The target is prefoldin subunit beta, with this sequence: MAQNIPPALEAELQKFDTMRRNHETLTTMAQALQTELTEVKGTLEELKKQPDDTVTYKAVGQVMFKVDKPTLSSDLDDRQKTLEMRLASTKKQLDSLTEKLQELQNKIQMELSKQNLRLQ

The starting nanobody, numbered sequentially along its chain, is: EVQLVESGGGLVQPGGSLRLSCAASGFTGKYYLMAWYRQAPGKGRELVAGITSGGVTRYADSVKGRFTISRDNAKNTLYLQMNSLRPEDTAVYYCAAIVRDPRTGRLVMHWGQGTLVTVSS

Computed backbone of the complex, before any changes:
């Protein structure tokens, strides 16, 4: 037996599904940002252990360019700060979406509890 | 076409357990929500438990801690594990699914035929 659902419940379910997918996308992005941040931090820690005259290279796509250590350190430090800002922003968006998803889920459950079928 | 077939109902003593199953066909992982409802004699149909496609579960207060909803996506089967059963759990239990109708793009609620659970000594 099939039954149309009220338009308001339909809209709520579609909105929930869209927001859930957005949350999943942001979660994946946050994980990627955290992974790169960890790598950059580790690289900076190792670079600090090396002499100031150590020959270092920076990868740009498929090409490696010779870069002096102070320049590489500065570039990596800037990258770390950028990643930290992006991760913080993404986590803030995730917190907001989580809160909204919980509110919408409660609304959906209330509407589902109101679904009394006509019994034939 | 979407079909839902419940099974696992029966007579059980108070304090006992039953596991209901709902075999779903006619859709492949494209549901928005699946749920169990129940209808006791002379009463309206009420929501027992629901699960979204993302795995988020919700329960009526009367069954929290005693019932568990779950889904096996590989088997397209919805379950309701019912523990610590009480006489007031006696009802016909219905499986429901909200899915997108590919012909119209609208969301439609589909129902099974129900399975009777009787809790009595």
């Amino acid at each position: 037996m099939a039954q149309n659902i009220p338009p308001a419940l339909e809209a709520e379910l579609q909105k929930f599904d869209t927001m859930r997918r957005n949350h999943e996308t942001l979660t994946t992005m946050a994980q990627a940002l955290q992974t790169e941040l960890t790598e950059v931090k580790g690289t900076l820690e190792e670079l600090k252990k090396q002499p100031d005259d150590t020959v270092t290279y920076k990868a740009v796509g498929q090409v490696m360019f010779k870069v002096d250590k102070p320049t590489l350190s500065s570039d990596l430090d800037d990258r770390q700060k950028t990643l930290e800002m992006r991760l913080a922003s993404t986590k803030k968006q995730l917190d907001s979406l989580t809160e909204k998803l919980q509110e919408l889920q409660n609304k959906i459950q209330m509407e589902l509890s109101k679904q009394n079928l006509r019994l034939q | 076409e979407v079909q839902l077939v419940e099974s696992g109902g029966g007579l059980v003593q108070p304090g006992g357990s039953l596991r209901l199953s709902c075999a779903a066909s006619g859709f492949t992982g494209k549901y928005y929500l699946m749920a169990w409802y129940r209808q006791a004699p002379g009463k309206g149909r009420e929501l027992v438990a629901g699960i979204t496609s993302g795995g988020v579960t919700r329960y009526a207060d009367s069954v929290k801690g005693r019932f568990t909803i779950s889904r096996d996506n590989a088997k397209n089967t919805l379950y309701l594990q019912m523990n610590s059963l009480r006489p007031e759990d006696t009802a016909v239990y219905y499986c429901a699914a909200i899915v997108r109708d590919p012909r119209t793009g609208r969301l439609v609620m589909h129902w099974g035929q129900g399975t009777l659970v009787t809790v009595s000594s």

All the structures and binding effects described here are computed, and none has been measured.

The first design makes one mutation in the binder's CDR3, M109V, and predicted binding declines. M109 pairs its backbone with that of target Q3, while the variant has no reliable pose. Valine keeps the same backbone groups, so its shorter, branched side chain may be the problem. The starting nanobody remains the template, the best design so far, on which each new one is built.

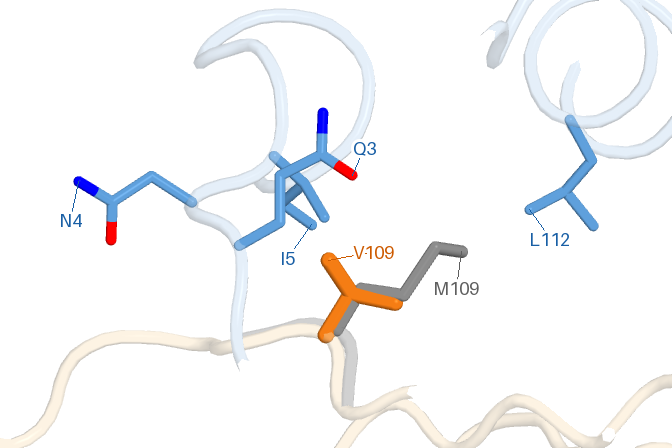
M109V is laid onto the template's pose near target Q3, N4, I5 and L112, with the old side chain gray, the new one orange and the target blue. In every panel, a dashed line is a polar contact in that particular model; the text goes by what most predictions agree on, which may be fewer bonds.

The M109Q variant shows poorer predicted binding. Again the backbone pairing with target Q3 gives way to an uncertain placement. Glutamine is about as long as methionine but ends in a polar amide, which suggests that this position needs hydrophobic character as well as reach.

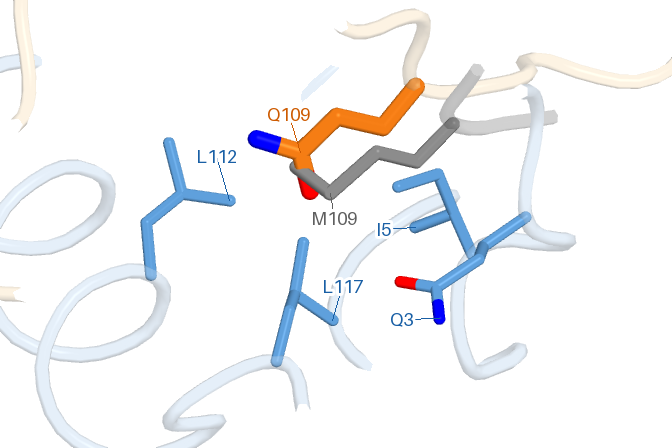
M109Q is shown with target Q3, I5, L112 and L117.

Computed binding for Y59W, in CDR2, seems stronger than for the template. The tyrosine only grazes target Q109, whereas the variant forms a backbone hydrogen bond there. Framework R45 also gains a backbone hydrogen bond with target N116, so the larger ring may act indirectly, by adjusting how the binder sits. This design becomes the template.

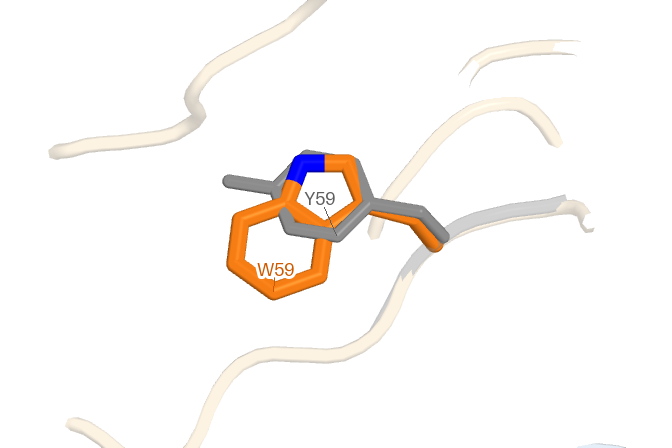
Y59W is shown with no target residue close enough to be drawn.

The next design models M109L, which appears to leave binding about the same. Leucine preserves the backbone pairing with target Q3 and rests against target Q3 and L117, consistent with a need for a fairly long, nonpolar side chain. Elsewhere, binder L33 loses contact with target L13, and binder R58 with target Q105. The template keeps methionine.

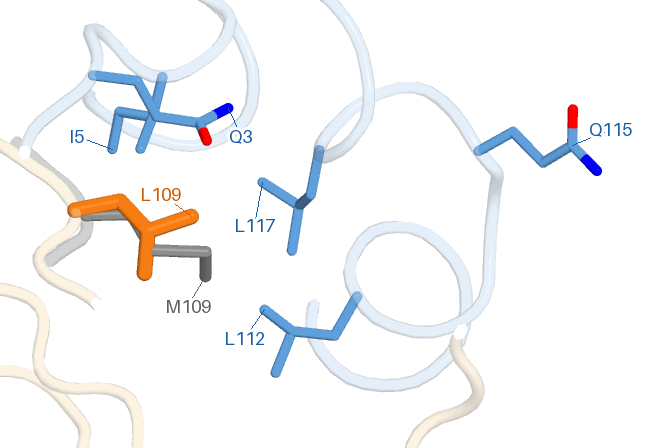
M109L is shown among target Q3, I5, L112, Q115 and L117.

With R100N in CDR3, the binder's grip is predicted to hold about steady. The arginine only brushes target Q14, and asparagine has no lasting contact with the target. The long, charged side chain therefore seems dispensable, but removing it brings no gain, and the template is unchanged.

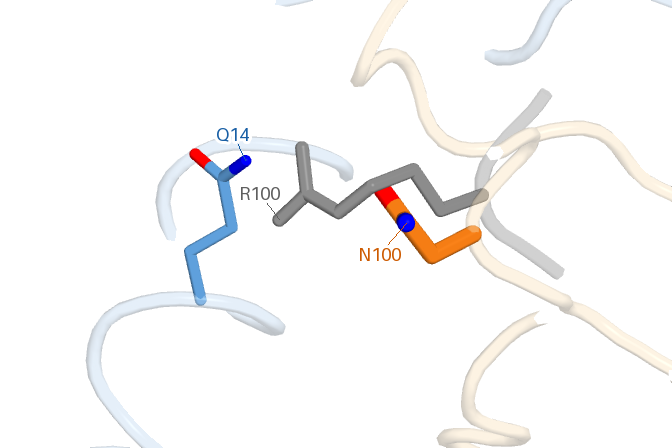
R100N is shown with target Q14.

Another mutation at that position, R100Y, brings a large decline in predicted binding. The faint contact with target Q14 can hardly explain this, since asparagine gives it up harmlessly. A rigid aromatic ring might disturb the loop, but there is no dependable model of the complex to check that against.

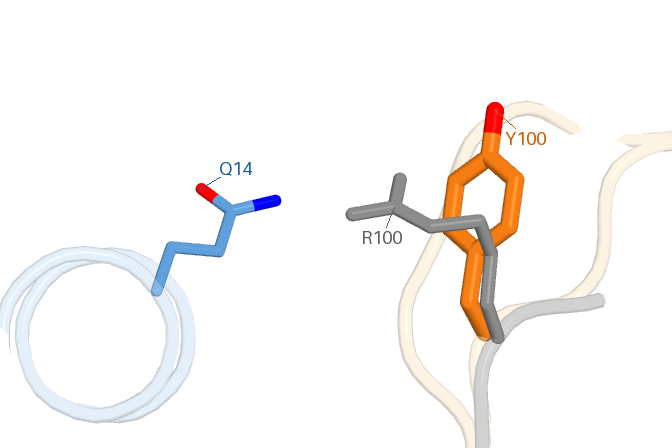
R100Y is laid onto the template's pose beside target Q14.

The Y32N+R106N+M109A variant shows far poorer predicted binding and cannot be placed on the target with confidence. In the template, Y32 in CDR1 lies against target L13, Q14 and D17, R106 in CDR3 forms a salt bridge with target E10, and binder M109 pairs with target Q3. An aromatic surface, a charge and a long hydrophobic side chain all go at once, so their effects cannot be separated here.

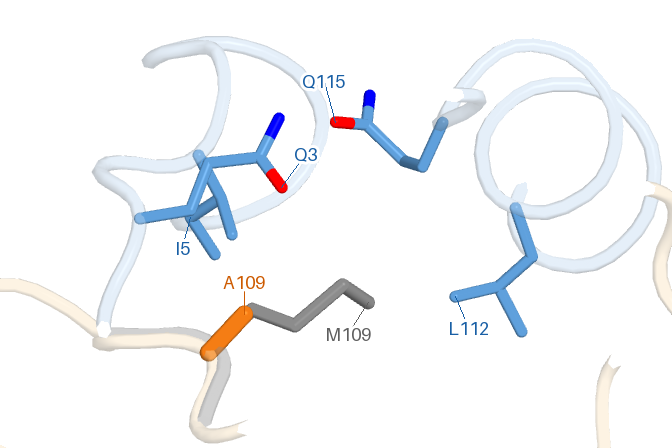
M109A is laid onto the template's pose near target Q3, I5, L112 and Q115.

Modelled binding for G54K, in CDR2, seems weaker than for the template. The glycine sits just within reach of target R20, and the variant has no settled pose. Lysine may bring its positive charge too near that arginine, or the loop may need a backbone shape that glycine adopts more easily.

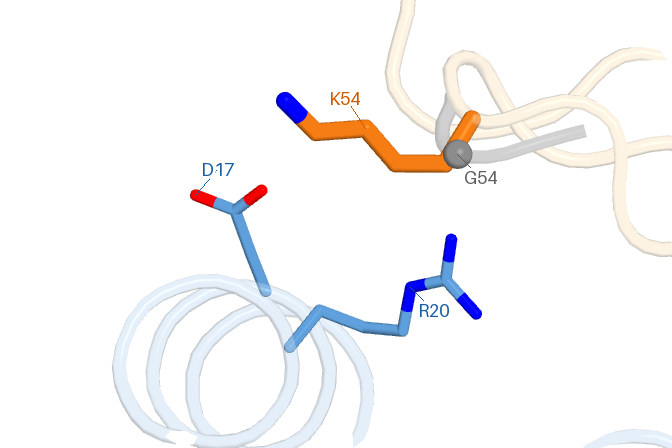
G54K is shown with target D17 and R20.

Modelled on its own, R106N appears to impair binding severely. The arginine lies against target E10 and pairs with its negative charge, whereas asparagine is short and neutral and cannot form that salt bridge. The variant yields no trustworthy pose, which suggests that R106 helps anchor CDR3 to this target helix.

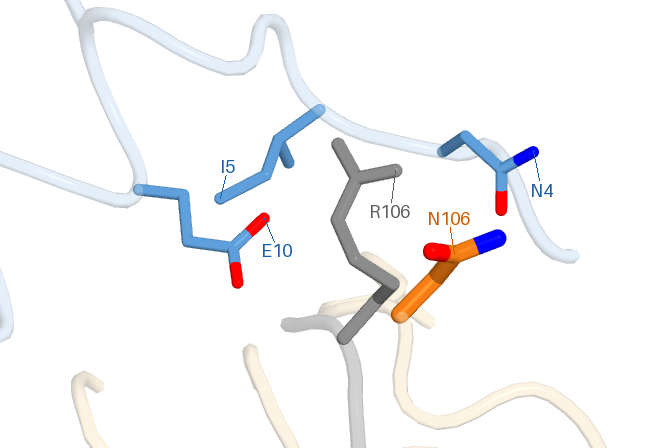
R106N is shown with target N4, I5 and E10.

With R58I+W59Y+P102G, the binder's hold is expected to tighten. In CDR2, I58 meets target Q105 and Q109 as the arginine did, and the restored Y59 keeps the backbone hydrogen bond with target Q109, so that bond does not require tryptophan. Position 102 in CDR3 has no steady contact before or after.

Elsewhere, binder K30 gains a salt bridge with target D17, binder V56 reaches target F16, and binder T57 gains a backbone hydrogen bond with target Q105, while framework R45 loses its bond with target N116. CDR1 and CDR2 may be settling closer to the helices, though no single mutation can take the credit. All three carry forward into the new template.

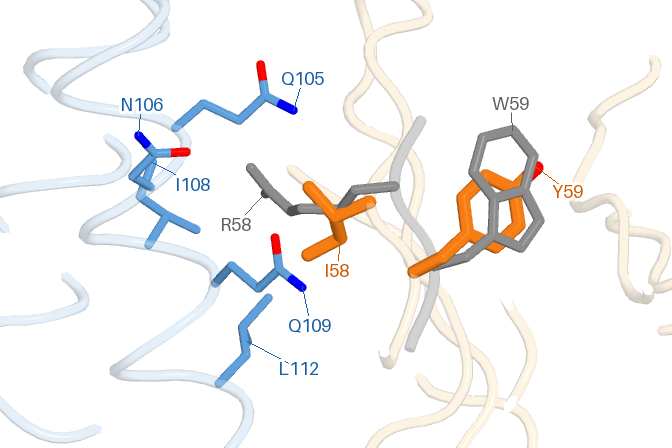
R58I and W59Y are shown with target Q105, N106, I108, Q109 and L112.

The binder next receives Y32V+I98V+V108I, and predicted binding falls sharply, leaving no reliable pose. In the template, binder Y32 covers target L13, Q14 and D17, binder I98 touches target I5 and L13, and binder V108 meets target A2 and Q3. Shrinking the side chains around target L13 could leave a hydrophobic patch poorly covered, although V108I may contribute too.

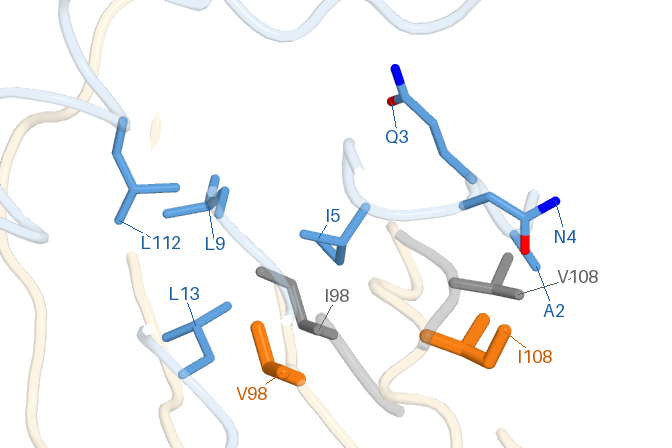
V108I and I98V are shown with target residues including A2, Q3, I5 and L13.

The T52W+L107K+H110V variant shows much poorer computed binding. In CDR2, T52 touches only target F16, while tryptophan also reaches target L13, Q105 and I108. In CDR3, K107 keeps leucine's contacts with target I5, E10 and L13 and adds a hydrogen bond to target Q14, and V110 stays against target A2.

However, binder K30 moves away from both its salt-bridge partner, target D17, and the like-charged target R21, and binder Y32 loses target Q14. Lysine's charge beside hydrophobic residues, or crowding by tryptophan, may outweigh the added contacts.

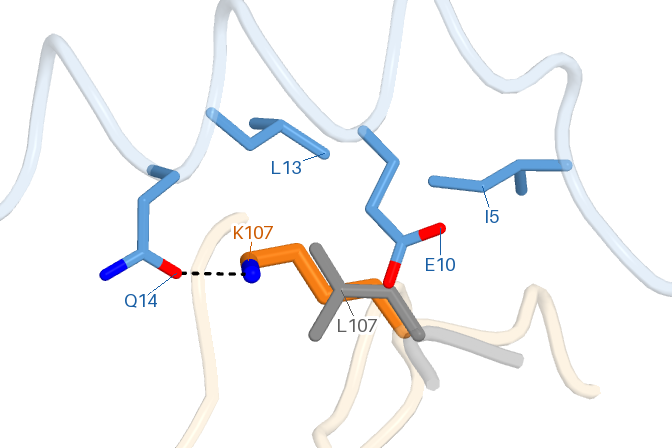
L107K is shown with target I5, E10, L13 and Q14.

Predicted binding for T57R+L107F+H110A seems far weaker than for the template. Beforehand, binder T57 has a backbone hydrogen bond with target Q105, binder L107 fits against target I5, E10 and L13, and binder H110 touches target A2. Phenylalanine may be too bulky for leucine's place, but with three mutations and no credible pose, the cause stays open.

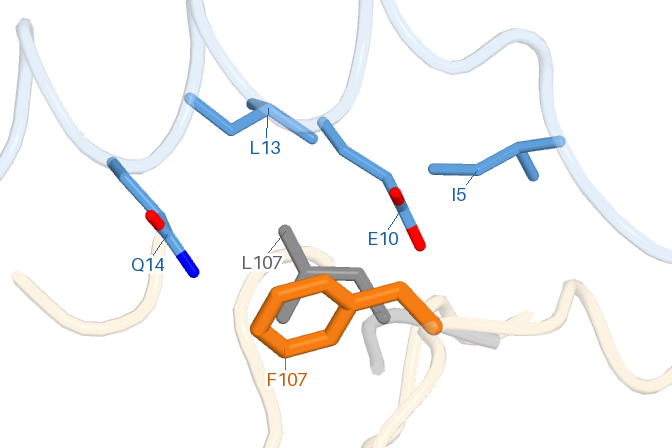
L107F is shown beside target I5, E10, L13 and Q14.

This design models L33I+R100H+H110D, which appears to weaken binding greatly. In CDR1, I33 retains leucine's contacts with target L13 and L112. Binder H100 loses the glancing contact with target Q14, binder D110 still touches target A2, and binder Y32 slips off target D17. These modest shifts do not explain so large a drop.

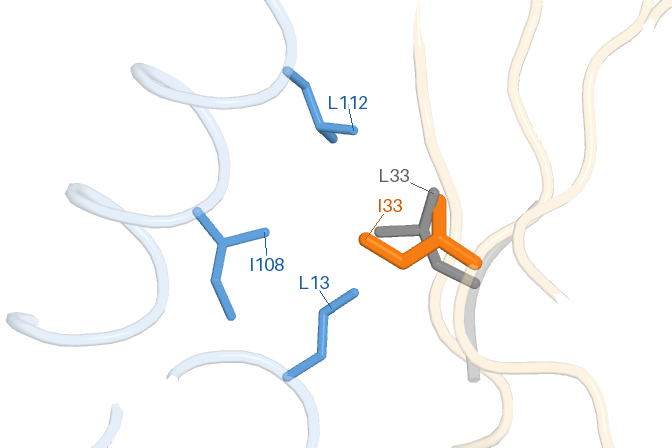
L33I is shown with target L13, I108 and L112.

With R106G, the binder's hold is predicted to loosen. The salt bridge with target E10 shrinks to a fleeting touch, and the neighboring binder residue L107 loses its backbone hydrogen bond with E10 as well. Together with R106N, this points to the value of arginine opposite that glutamate.

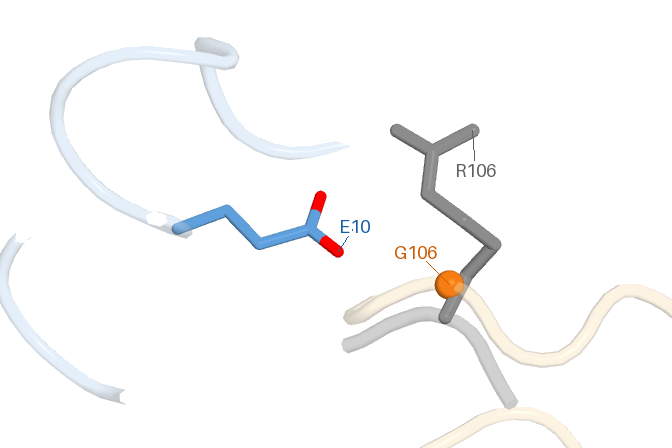
R106G is shown with target E10.

A single mutation, L33Y, goes into CDR1, and the computed result is a decline in binding. Leucine spans target L13 and L112, whereas tyrosine keeps only L112. Binder S53 gains a hydrogen bond to target D17, but apparently that does not compensate. The larger, more polar ring may fit poorly between the target's leucines.

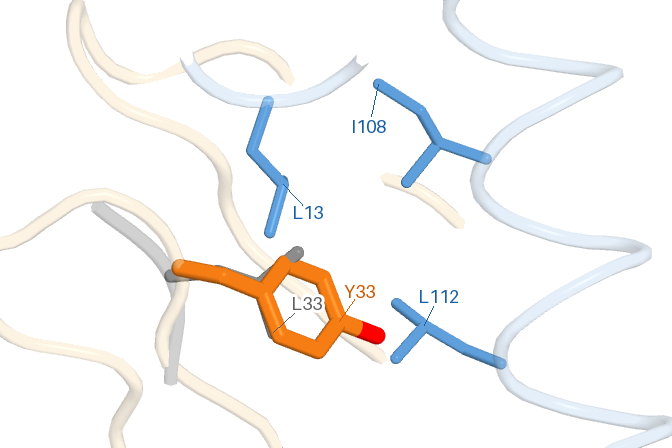
L33Y is shown beside target L13, I108 and L112.

The Y32L+R100Y+V108L variant shows poorer modelled binding. Binder L32 keeps target L13 and D17 but loses Q14, binder Y100 only skims target Q14 and D17, and binder L108 trades target A2 and Q3 for N4. The salt bridge from binder K30 to target D17 also disappears. Reduced CDR1 contact may matter, but R100Y is unfavorable alone in an earlier template and could be responsible here too.

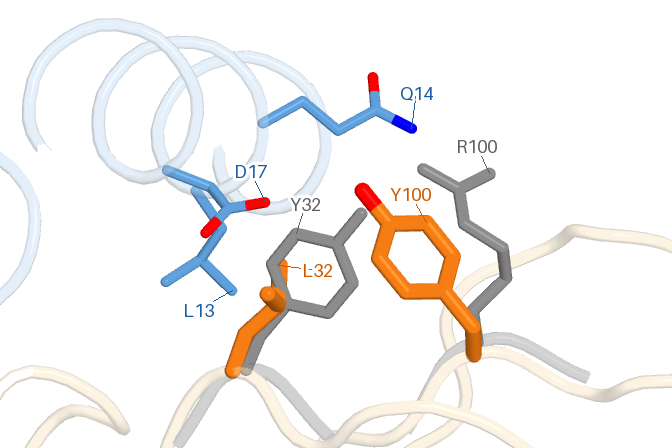
Y32L and R100Y are shown with target L13, Q14 and D17.

Predicted binding for T52L seems stronger than for the template. Leucine keeps threonine's contact with target F16 and extends to target I108, plausibly filling a hydrophobic space that suits a small polar residue less well. Next door, binder S53 gains a hydrogen bond to target D17 and a backbone hydrogen bond with target R20.

In exchange, binder K30 approaches the like-charged target R20, binder L33 loses target L13, and binder T57 loses its bond with target Q105. The gains seem to outweigh these costs, and T52L is kept.

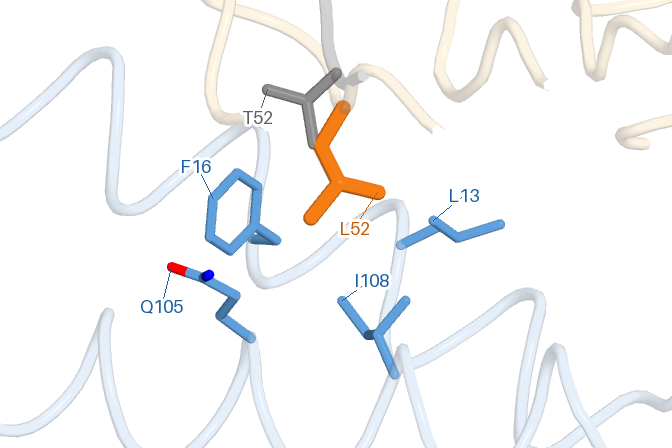
T52L is shown with target L13, F16, Q105 and I108.

The best design overall differs from the start by T52L+R58I+P102G. It is predicted to bind far better than the starting nanobody, with moderate confidence in the modelled interface. Its sequence is: EVQLVESGGGLVQPGGSLRLSCAASGFTGKYYLMAWYRQAPGKGRELVAGILSGGVTIYADSVKGRFTISRDNAKNTLYLQMNSLRPEDTAVYYCAAIVRDGRTGRLVMHWGQGTLVTVSS

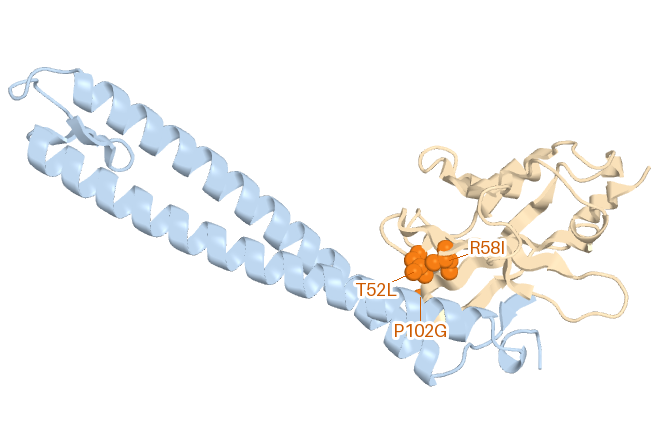
The whole final complex is shown with the target pale blue, the binder pale orange and the side chains that differ from the start as orange spheres.

For this target, the predictions favor a binder that covers its hydrophobic surface with medium-sized aliphatic side chains. The clearest case is leucine at binder position 52, against target F16 and I108. Binder L33 covers target L112 and is preferred to tyrosine, while binder I98 and L107 cover target I5 and L13. Binder Y32 lays an aromatic ring along target L13, Q14 and D17, and binder I58 meets target Q105 and Q109. The preferences at 32, 58, 98 and 107 are less certain, since those positions change only in combinations.

Around that surface, the models favor arginine at binder position 106 opposite target E10, and methionine or leucine at binder position 109, where the backbone pairs with target Q3. Binder W111 extends that pairing to target M1, and binder K30 and S53 engage target D17, though none of these three is varied.

The predictions argue against removing the charge at binder position 106, and against a short or polar residue at 109, lysine at 54, or tyrosine at 33 or 100. They also suggest caution with bulky or charged residues on the hydrophobic surface, where a design can gain contacts and still be predicted to bind much more weakly.